Student: How does a nanobody grip a surface where greasy helical side chains lie beside acidic residues and polar strands? The target is the bacterial sulfurtransferase TusB: MLHTVNKSPTESDKLETCLRFTQAGHAVLLIENAVYAALAESAMAGQWPDKSSGITVYVLTPDLAARGLLGRDLHPDIRQIDYPGFVRLVTENDVVQSW

The starting binder, numbered sequentially rather than by an antibody scheme, is: QVQLVESGGGLVQPGGSLRLSCAASGFTFSDYFMNWYRQVPGQGLEWVTSILTDGRAYYADSVKGRFTVSRDNPKSTVSLQMNSLKPEDTGVYYCMALLYSPPSDRHWGQGTQVTVSS

A model of the two together, with the target as the first chain:
Amino acid sequence: MLHTVNKSPTESDKLETCLRFTQAGHAVLLIENAVYAALAESAMAGQWPDKSSGITVYVLTPDLAARGLLGRDLHPDIRQIDYPGFVRLVTENDVVQSW
Amino acid sequence: QVQLVESGGGLVQPGGSLRLSCAASGFTFSDYFMNWYRQVPGQGLEWVTSILTDGRAYYADSVKGRFTVSRDNPKSTVSLQMNSLKPEDTGVYYCMALLYSPPSDRHWGQGTQVTVSS
Repeated sequence: MLHTVNKSPTESDKLETCLRFTQAGHAVLLIENAVYAALAESAMAGQWPDKSSGITVYVLTPDLAARGLLGRDLHPDIRQIDYPGFVRLVTENDVVQSW
Repeated sequence: QVQLVESGGGLVQPGGSLRLSCAASGFTFSDYFMNWYRQVPGQGLEWVTSILTDGRAYYADSVKGRFTVSRDNPKSTVSLQMNSLKPEDTGVYYCMALLYSPPSDRHWGQGTQVTVSS
């Protein structure tokens, strides 16, 4: 199952709510303004699933670039993906929930 | 009603060319990423190419330099020009429309058969 979030933690609680519904084998993808949550300094500090959870978190690199964030420190367990990676990730998941 | 209809498949010799077309209706075509996938016998579904809303195109390494994707937003069509075809390109080719946000809004065509054989 893939969860997508497009709003920052400062705009809404959608990401925080999304994370409560994640399970082992699920993926979370940060797009648009939600990419701010990927910054190491973000309000999400300490709220990410740990490595052993089986939950994978992705951030879309083009959306980081559009916001001038490519040079910033990101949370170490969040994986960057490009547009082809985005298409494949969405296709690989039968269930996609947008928050 | 959303509909994607692929056409242009057929039998072709190795080294030959085909042009696939995908006609779309029932959604705002210009807002969608358009994608080609193929189902190769004995293998899973394989991503072939994507073309974004602004015309930027991306290709799998296996087809780069041989295939060219294009879109015609006024006609709501995406096309795949396939040159220098190889037997490995044999499969059912699917058109897929994907809305970037929210990405849960995606649509598949029925597929068109491409066979590359002597």

Tutor: It has to cover the nonpolar parts while leaving buried polar groups with partners. Every structure and binding effect we discuss is computed, and none is measured.

Student: Binder Leu52, in CDR2, rests against target Tyr83. How would you rate L52F?

Tutor: Very harmful, most likely, so the starting design remains the running best. The ring reaches target Tyr83 and Pro84, while binder Trp47 loses target Arg88. The contacts alone don't explain so large a drop.

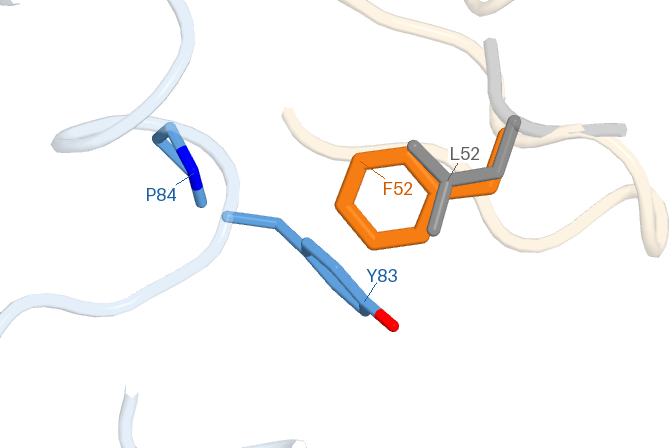
L52F beside target Tyr83 and Pro84, with the old side chain gray, the new one orange and target residues blue. Dashes in these pictures mark polar contacts in a single prediction; a bond that most other predictions lack is treated as absent in the text.

Student: What do you predict for L52F+L98I+P102Y? Besides Leu52 on target Tyr83, this involves CDR3, where Leu98 meets target Phe86, Val87 and Val90, and Pro102 grazes target Ser98.

Tutor: Complex formation is predicted to be favoured, and this becomes the running best. Phe52 meets target Tyr83, Ile98 keeps target Val90, and Tyr102 lies against target Asn6 and Ser98. Binder Ser101 gains a backbone hydrogen bond to that Asn6. Wider coverage by CDR3 may help, but no single change can take the credit.

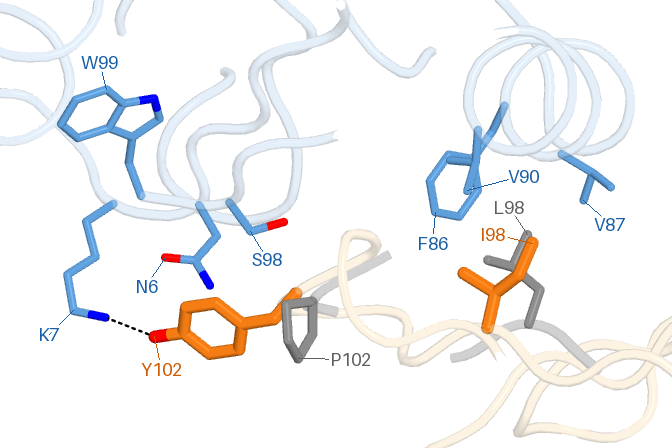
L98I and P102Y near target Asn6, Phe86, Val87, Val90 and Ser98.

Student: Binder Leu99, in CDR3, has no lasting contact with the target. Does L99R enhance binding?

Tutor: Yes, predicted binding improves, and Arg99 joins the running best. It has no lasting contact either, so the interface doesn't explain the gain. An effect on loop shape or overall charge is possible.

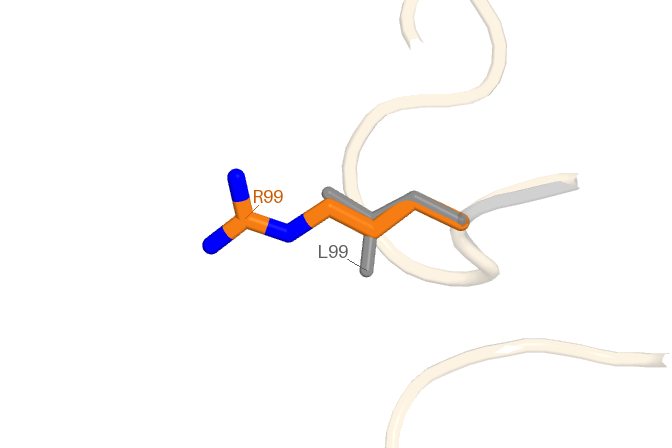
L99R, with no target residue near enough to be drawn.

Student: Binder Tyr100, in CDR3, touches target Glu32, Asp63, Tyr83 and Phe86, and hydrogen-bonds to Asp63. How does Y100A rate?

Tutor: Neutral, most likely, and the running best stands. Alanine only brushes target Ile31 and Phe86, while binder Ile98 gains target Val87. Despite its many contacts, the tyrosine appears dispensable.

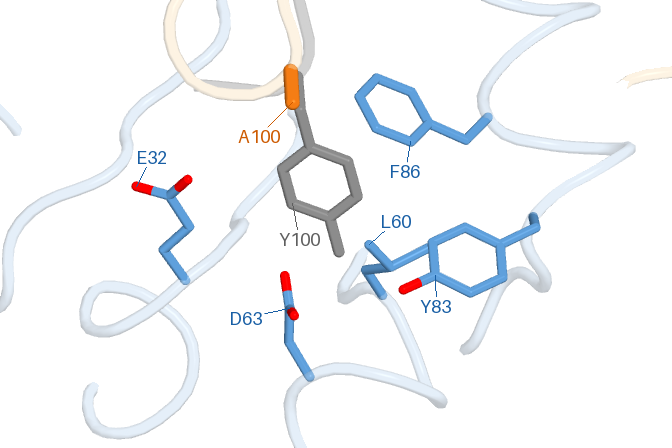
Y100A among target Glu32, Leu60, Asp63, Tyr83 and Phe86.

Student: Binder Ser50, in CDR2, just grazes target Val87. What would S50D do to the complex?

Tutor: Its formation is predicted to be disfavoured, so serine stays. Aspartate presses against target Val87, and binder Tyr100 loses target Asp63 and Tyr83. A carboxylate probably gives up water here without finding a polar partner.

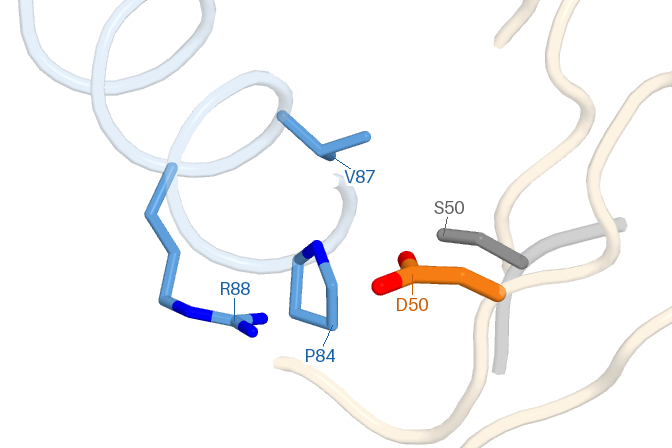
S50D near target Pro84, Val87 and Arg88.

Student: Binder Arg106, in CDR3, hydrogen-bonds to the backbone of target Val90, Asn93 and Asp94, and leans on Val96. Does R106Y enhance binding?

Tutor: No, predicted binding falls sharply, so arginine stays. Tyrosine only skims target Val90, Asp94 and Val96, and binder Pro103 loses Val90. Arginine's spread of hydrogen-bond donors seems suited to the backbone carbonyls at this helix end, which one hydroxyl cannot satisfy.

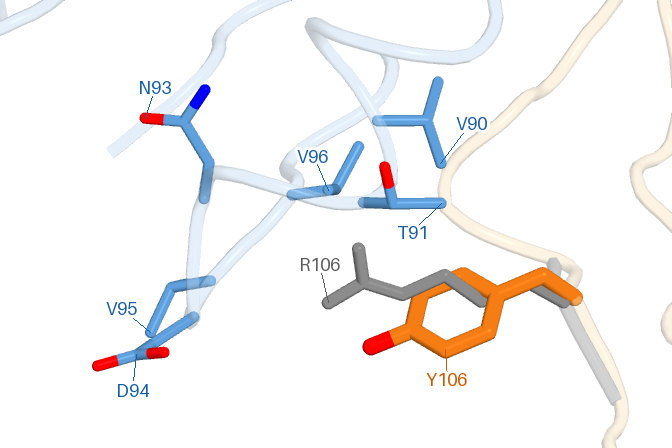
R106Y beside target Val90, Asn93, Asp94 and Val96.

Student: Binder Tyr102 lies against target Asn6 and Ser98. How would you rate Y102D?

Tutor: Harmful, most likely, so it is dropped. Aspartate hydrogen-bonds to target Ser98, but binder Ser101 loses its bond to target Asn6, and binder Ser104 loses its hold on target Gln97 and Ser98. The broad ring may help seat the neighbouring loop residues.

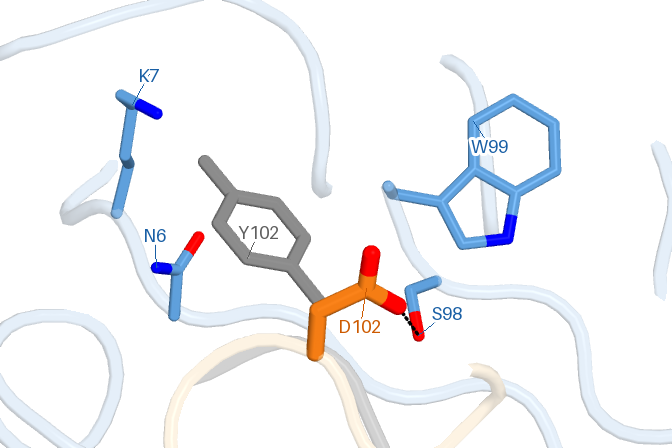
Y102D near target Asn6, Lys7, Ser98 and Trp99.

Student: Binder Tyr58, in CDR2, covers target Tyr83 and Pro84. What do you predict for Y58H?

Tutor: Complex formation should be essentially unaffected, and the running best stands. Histidine keeps target Pro84 but not Tyr83, which binder Phe33 picks up. A smaller ring seems sufficient here.

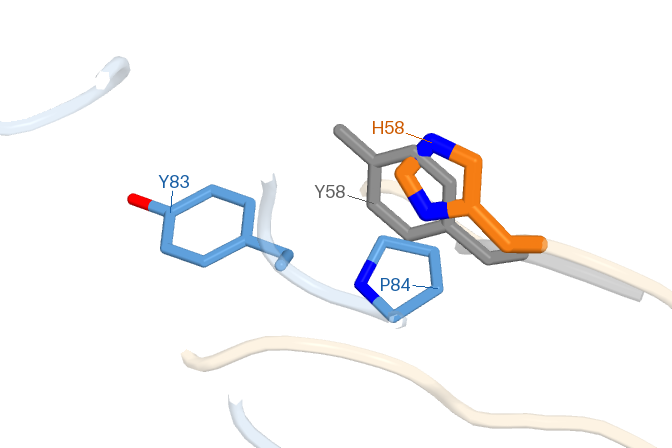
Y58H beside target Tyr83 and Pro84.

Student: In the running best, binder Phe52 sits against target Tyr83, Phe86 and Val87. Does F52Y enhance binding?

Tutor: No, it is predicted to reduce binding, so phenylalanine stays. Tyrosine still touches target Tyr83 and hydrogen-bonds to its backbone, but gives up Phe86 and Val87. Accommodating the hydroxyl may draw the ring off that nonpolar patch.

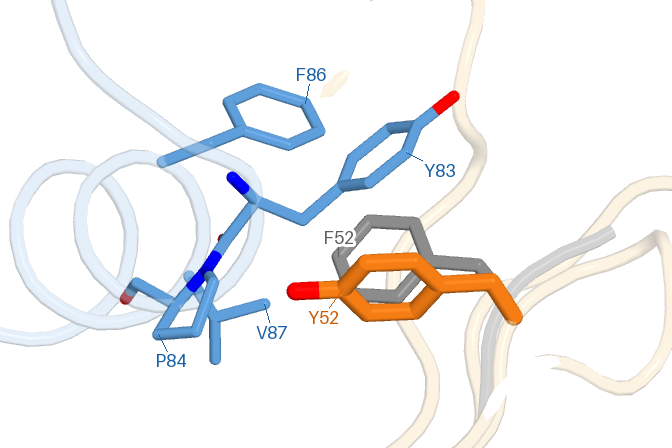
F52Y among target Tyr83, Pro84, Phe86 and Val87.

Student: How does F52L+S101A+P103D rate? Phe52 has the contacts just mentioned. In CDR3, Ser101 hydrogen-bonds to target Asn6 and Glu32, and Pro103 nestles among target Thr4, Ile31, Phe86 and Val90.

Tutor: Very harmful, most likely, and none of it is kept. Leu52 holds only target Tyr83, Ala101 brushes target Ile31 and Glu32, and Asp103 merely grazes target Ser98. Hydrogen bonds and nonpolar packing disappear together, so the blame cannot be divided.

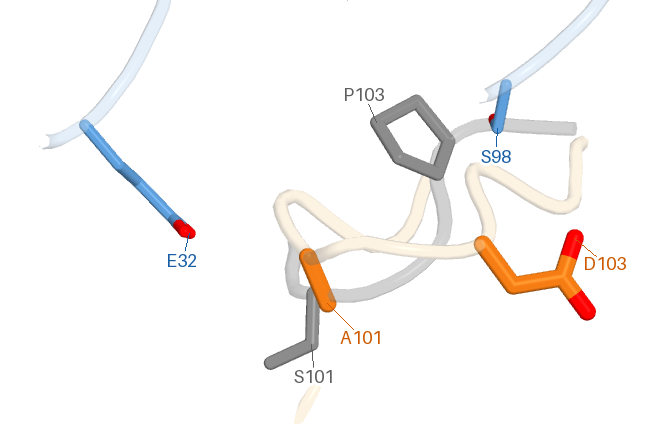
P103D and S101A near target Glu32 and Ser98, with the old binder laid onto the new pose.

Student: What do you predict for Y58R+I98L+S101N? Binder Tyr58 covers target Tyr83 and Pro84, Ile98 touches target Val90, and Ser101 bonds to target Asn6 and Glu32.

Tutor: Complex formation is predicted to be strongly disfavoured, so the running best stands. Arg58 keeps target Pro84, Leu98 meets target Phe86 and Val90, and Asn101 bonds to target Glu32. Binder positions 101 and 102 both lose target Asn6, which may matter, though this design isolates no one change.

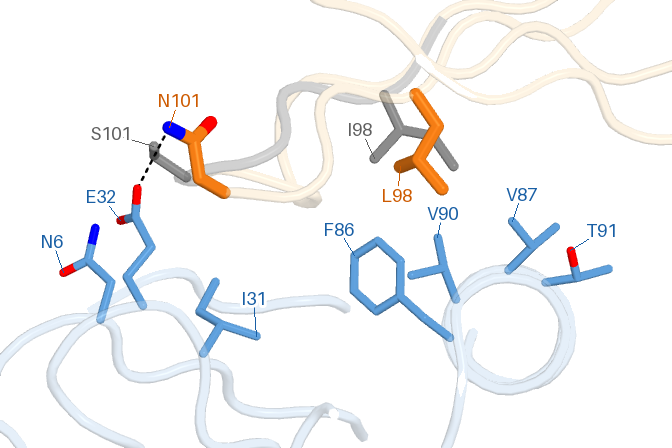
S101N and I98L near target Asn6, Glu32, Phe86 and Val90.

Student: Binder Pro103 sits in the hollow formed by target Thr4, Ile31, Phe86 and Val90. Does P103W enhance binding?

Tutor: No, predicted binding is far poorer, and proline stays. The model finds no reliable placement for the binder, so new contacts can't be read. Tryptophan may be too bulky, and the loop may also need proline's rigidity.

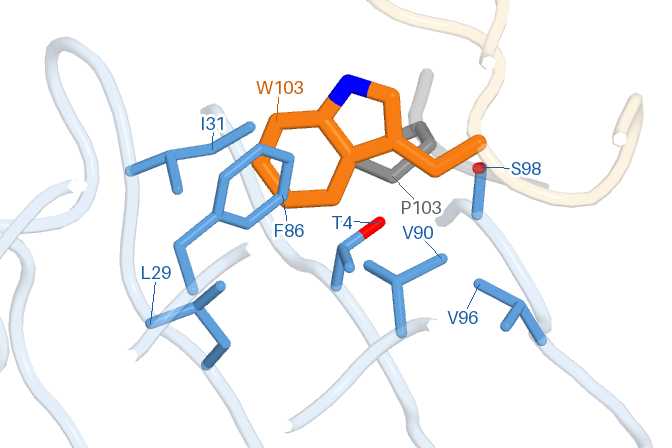
P103W near target Thr4, Ile31, Phe86 and Val90.

Student: Back to binder Ser50 and its light touch on target Val87. How would you rate S50G?

Tutor: Neutral, most likely, so the running best keeps serine. Glycine makes no lasting contact, while binder Asn35 reaches target Val87. Since removing the side chain is tolerated, aspartate's cost probably came from added charge or bulk.

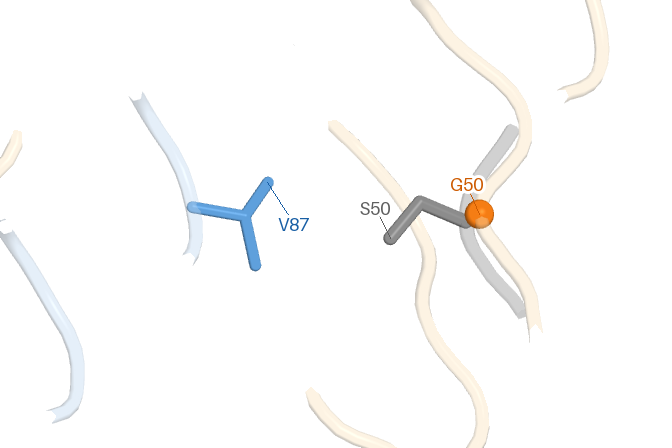
S50G beside target Val87.

Student: What would Y100D do, given that binder Tyr100 touches target Glu32, Tyr83 and Phe86 and bonds to Asp63?

Tutor: Complex formation is predicted to be disfavoured, and the change is dropped. Aspartate puts its negative charge close to target Glu32. Alanine was tolerated, so repulsion is a likelier cause than loss of the ring.

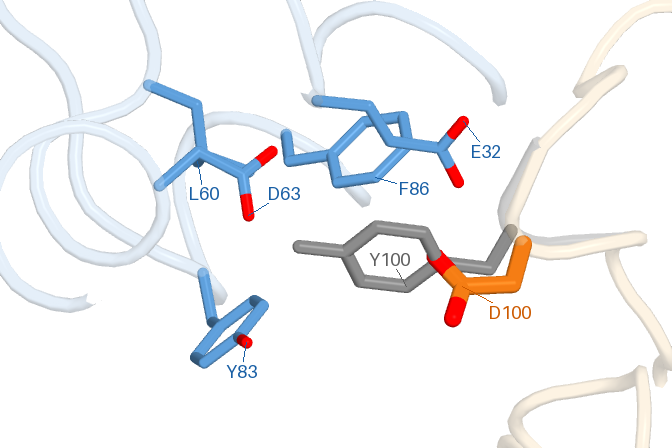
Y100D among target Glu32, Leu60, Asp63, Tyr83 and Phe86.

Student: Does S101N alone enhance binding? The binder's serine bonds to target Glu32 and, through its backbone, to target Asn6.

Tutor: No, predicted binding drops steeply, so serine stays. Asparagine keeps the backbone bond but loses target Glu32, and binder Tyr102 loses target Asn6. In both Asn101 designs, one of serine's bonds goes along with that Tyr102 contact, suggesting that the larger amide fits poorly.

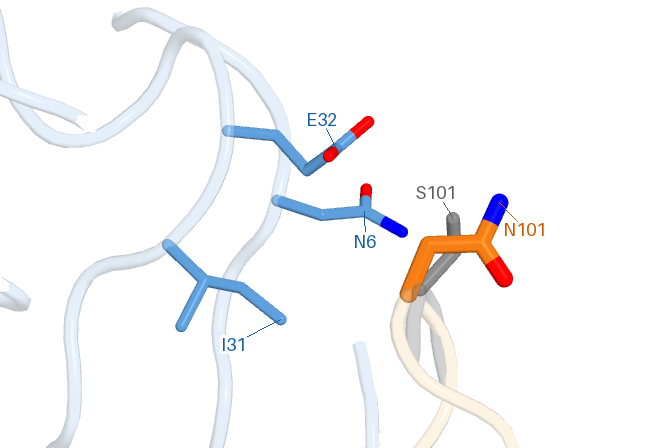
S101N near target Asn6, Ile31 and Glu32.

Student: How does Y100I rate, replacing the binder tyrosine that spans target Glu32, Asp63, Tyr83 and Phe86?

Tutor: Harmful, most likely, so tyrosine stays. Isoleucine only skims target Ile31, Glu32 and Phe86, and binder Phe33 and Phe52 both lose target Val87. Lost contacts at position 100 can't be the whole reason, given alanine's result. The branched side chain may sit awkwardly in this loop.

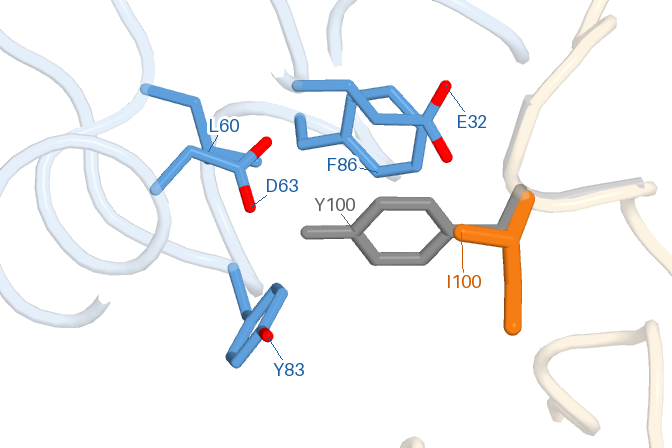
Y100I among target Glu32, Leu60, Asp63, Tyr83 and Phe86.

Student: Binder Phe33, in CDR1, rests on target Phe86 and Val87. What do you predict for F33T?

Tutor: Complex formation is predicted to be favoured, making this the running best. Threonine only brushes target Val87, but binder Asn35 and Tyr37 now meet that valine, and binder Trp47 meets target Pro84. Removing the ring may let its neighbours settle against the helix.

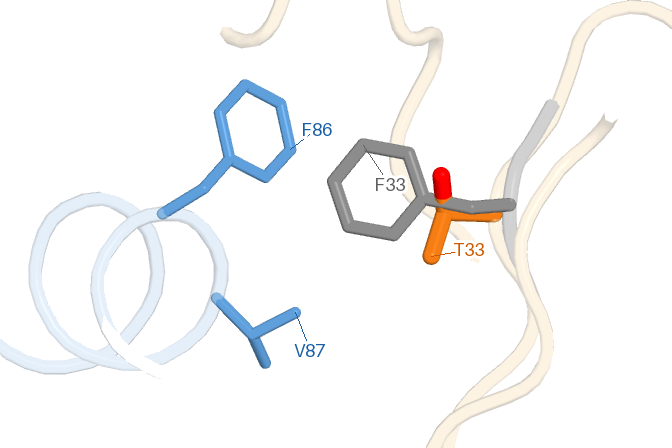
F33T beside target Phe86 and Val87.

Student: Which design comes out best overall?

Tutor: The one carrying F33T+L52F+L98I+L99R+P102Y. It is predicted to bind far better than the start, with a confidently modelled interface. Its sequence is: QVQLVESGGGLVQPGGSLRLSCAASGFTFSDYTMNWYRQVPGQGLEWVTSIFTDGRAYYADSVKGRFTVSRDNPKSTVSLQMNSLKPEDTGVYYCMAIRYSYPSDRHWGQGTQVTVSS

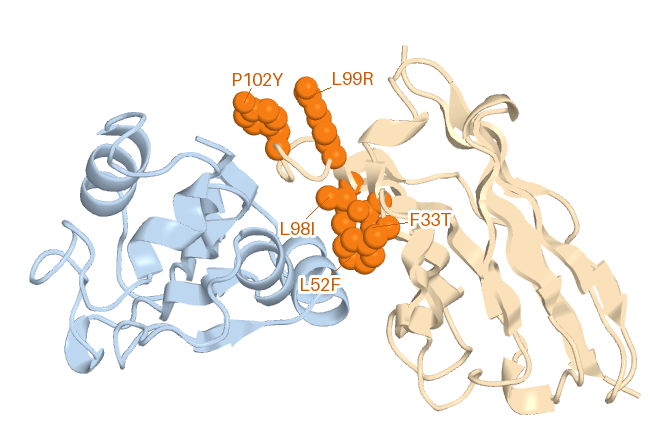
The whole final complex, with the target pale blue, the binder pale orange and side chains that differ from the start as orange spheres.

Student: So what does this target want from a binder?

Tutor: The predictions favor nonpolar cover over the target helix from Tyr83 to Thr91, supplied by binder Tyr37, Trp47, Phe52, Tyr58, Ile98 and Trp108. Phenylalanine at 52 depends on context, since it is unfavourable alone and is kept only alongside Ile98 and Tyr102. Threonine is preferred to phenylalanine at binder 33, and arginine to leucine at 99, though contacts don't explain the latter.

In CDR3, they favor a small hydroxyl at 101 for target Glu32, a broad ring at 102 against target Asn6 and Ser98, compact proline at 103 in the hollow, and arginine at 106 for the backbone of target Val90, Asn93 and Asp94. The binder tolerates glycine at 50, histidine at 58 and alanine at 100. The predictions argue against aspartate at binder 50, 100 or 102, tyrosine at 52 or 106, isoleucine at 100, asparagine at 101 and tryptophan at 103.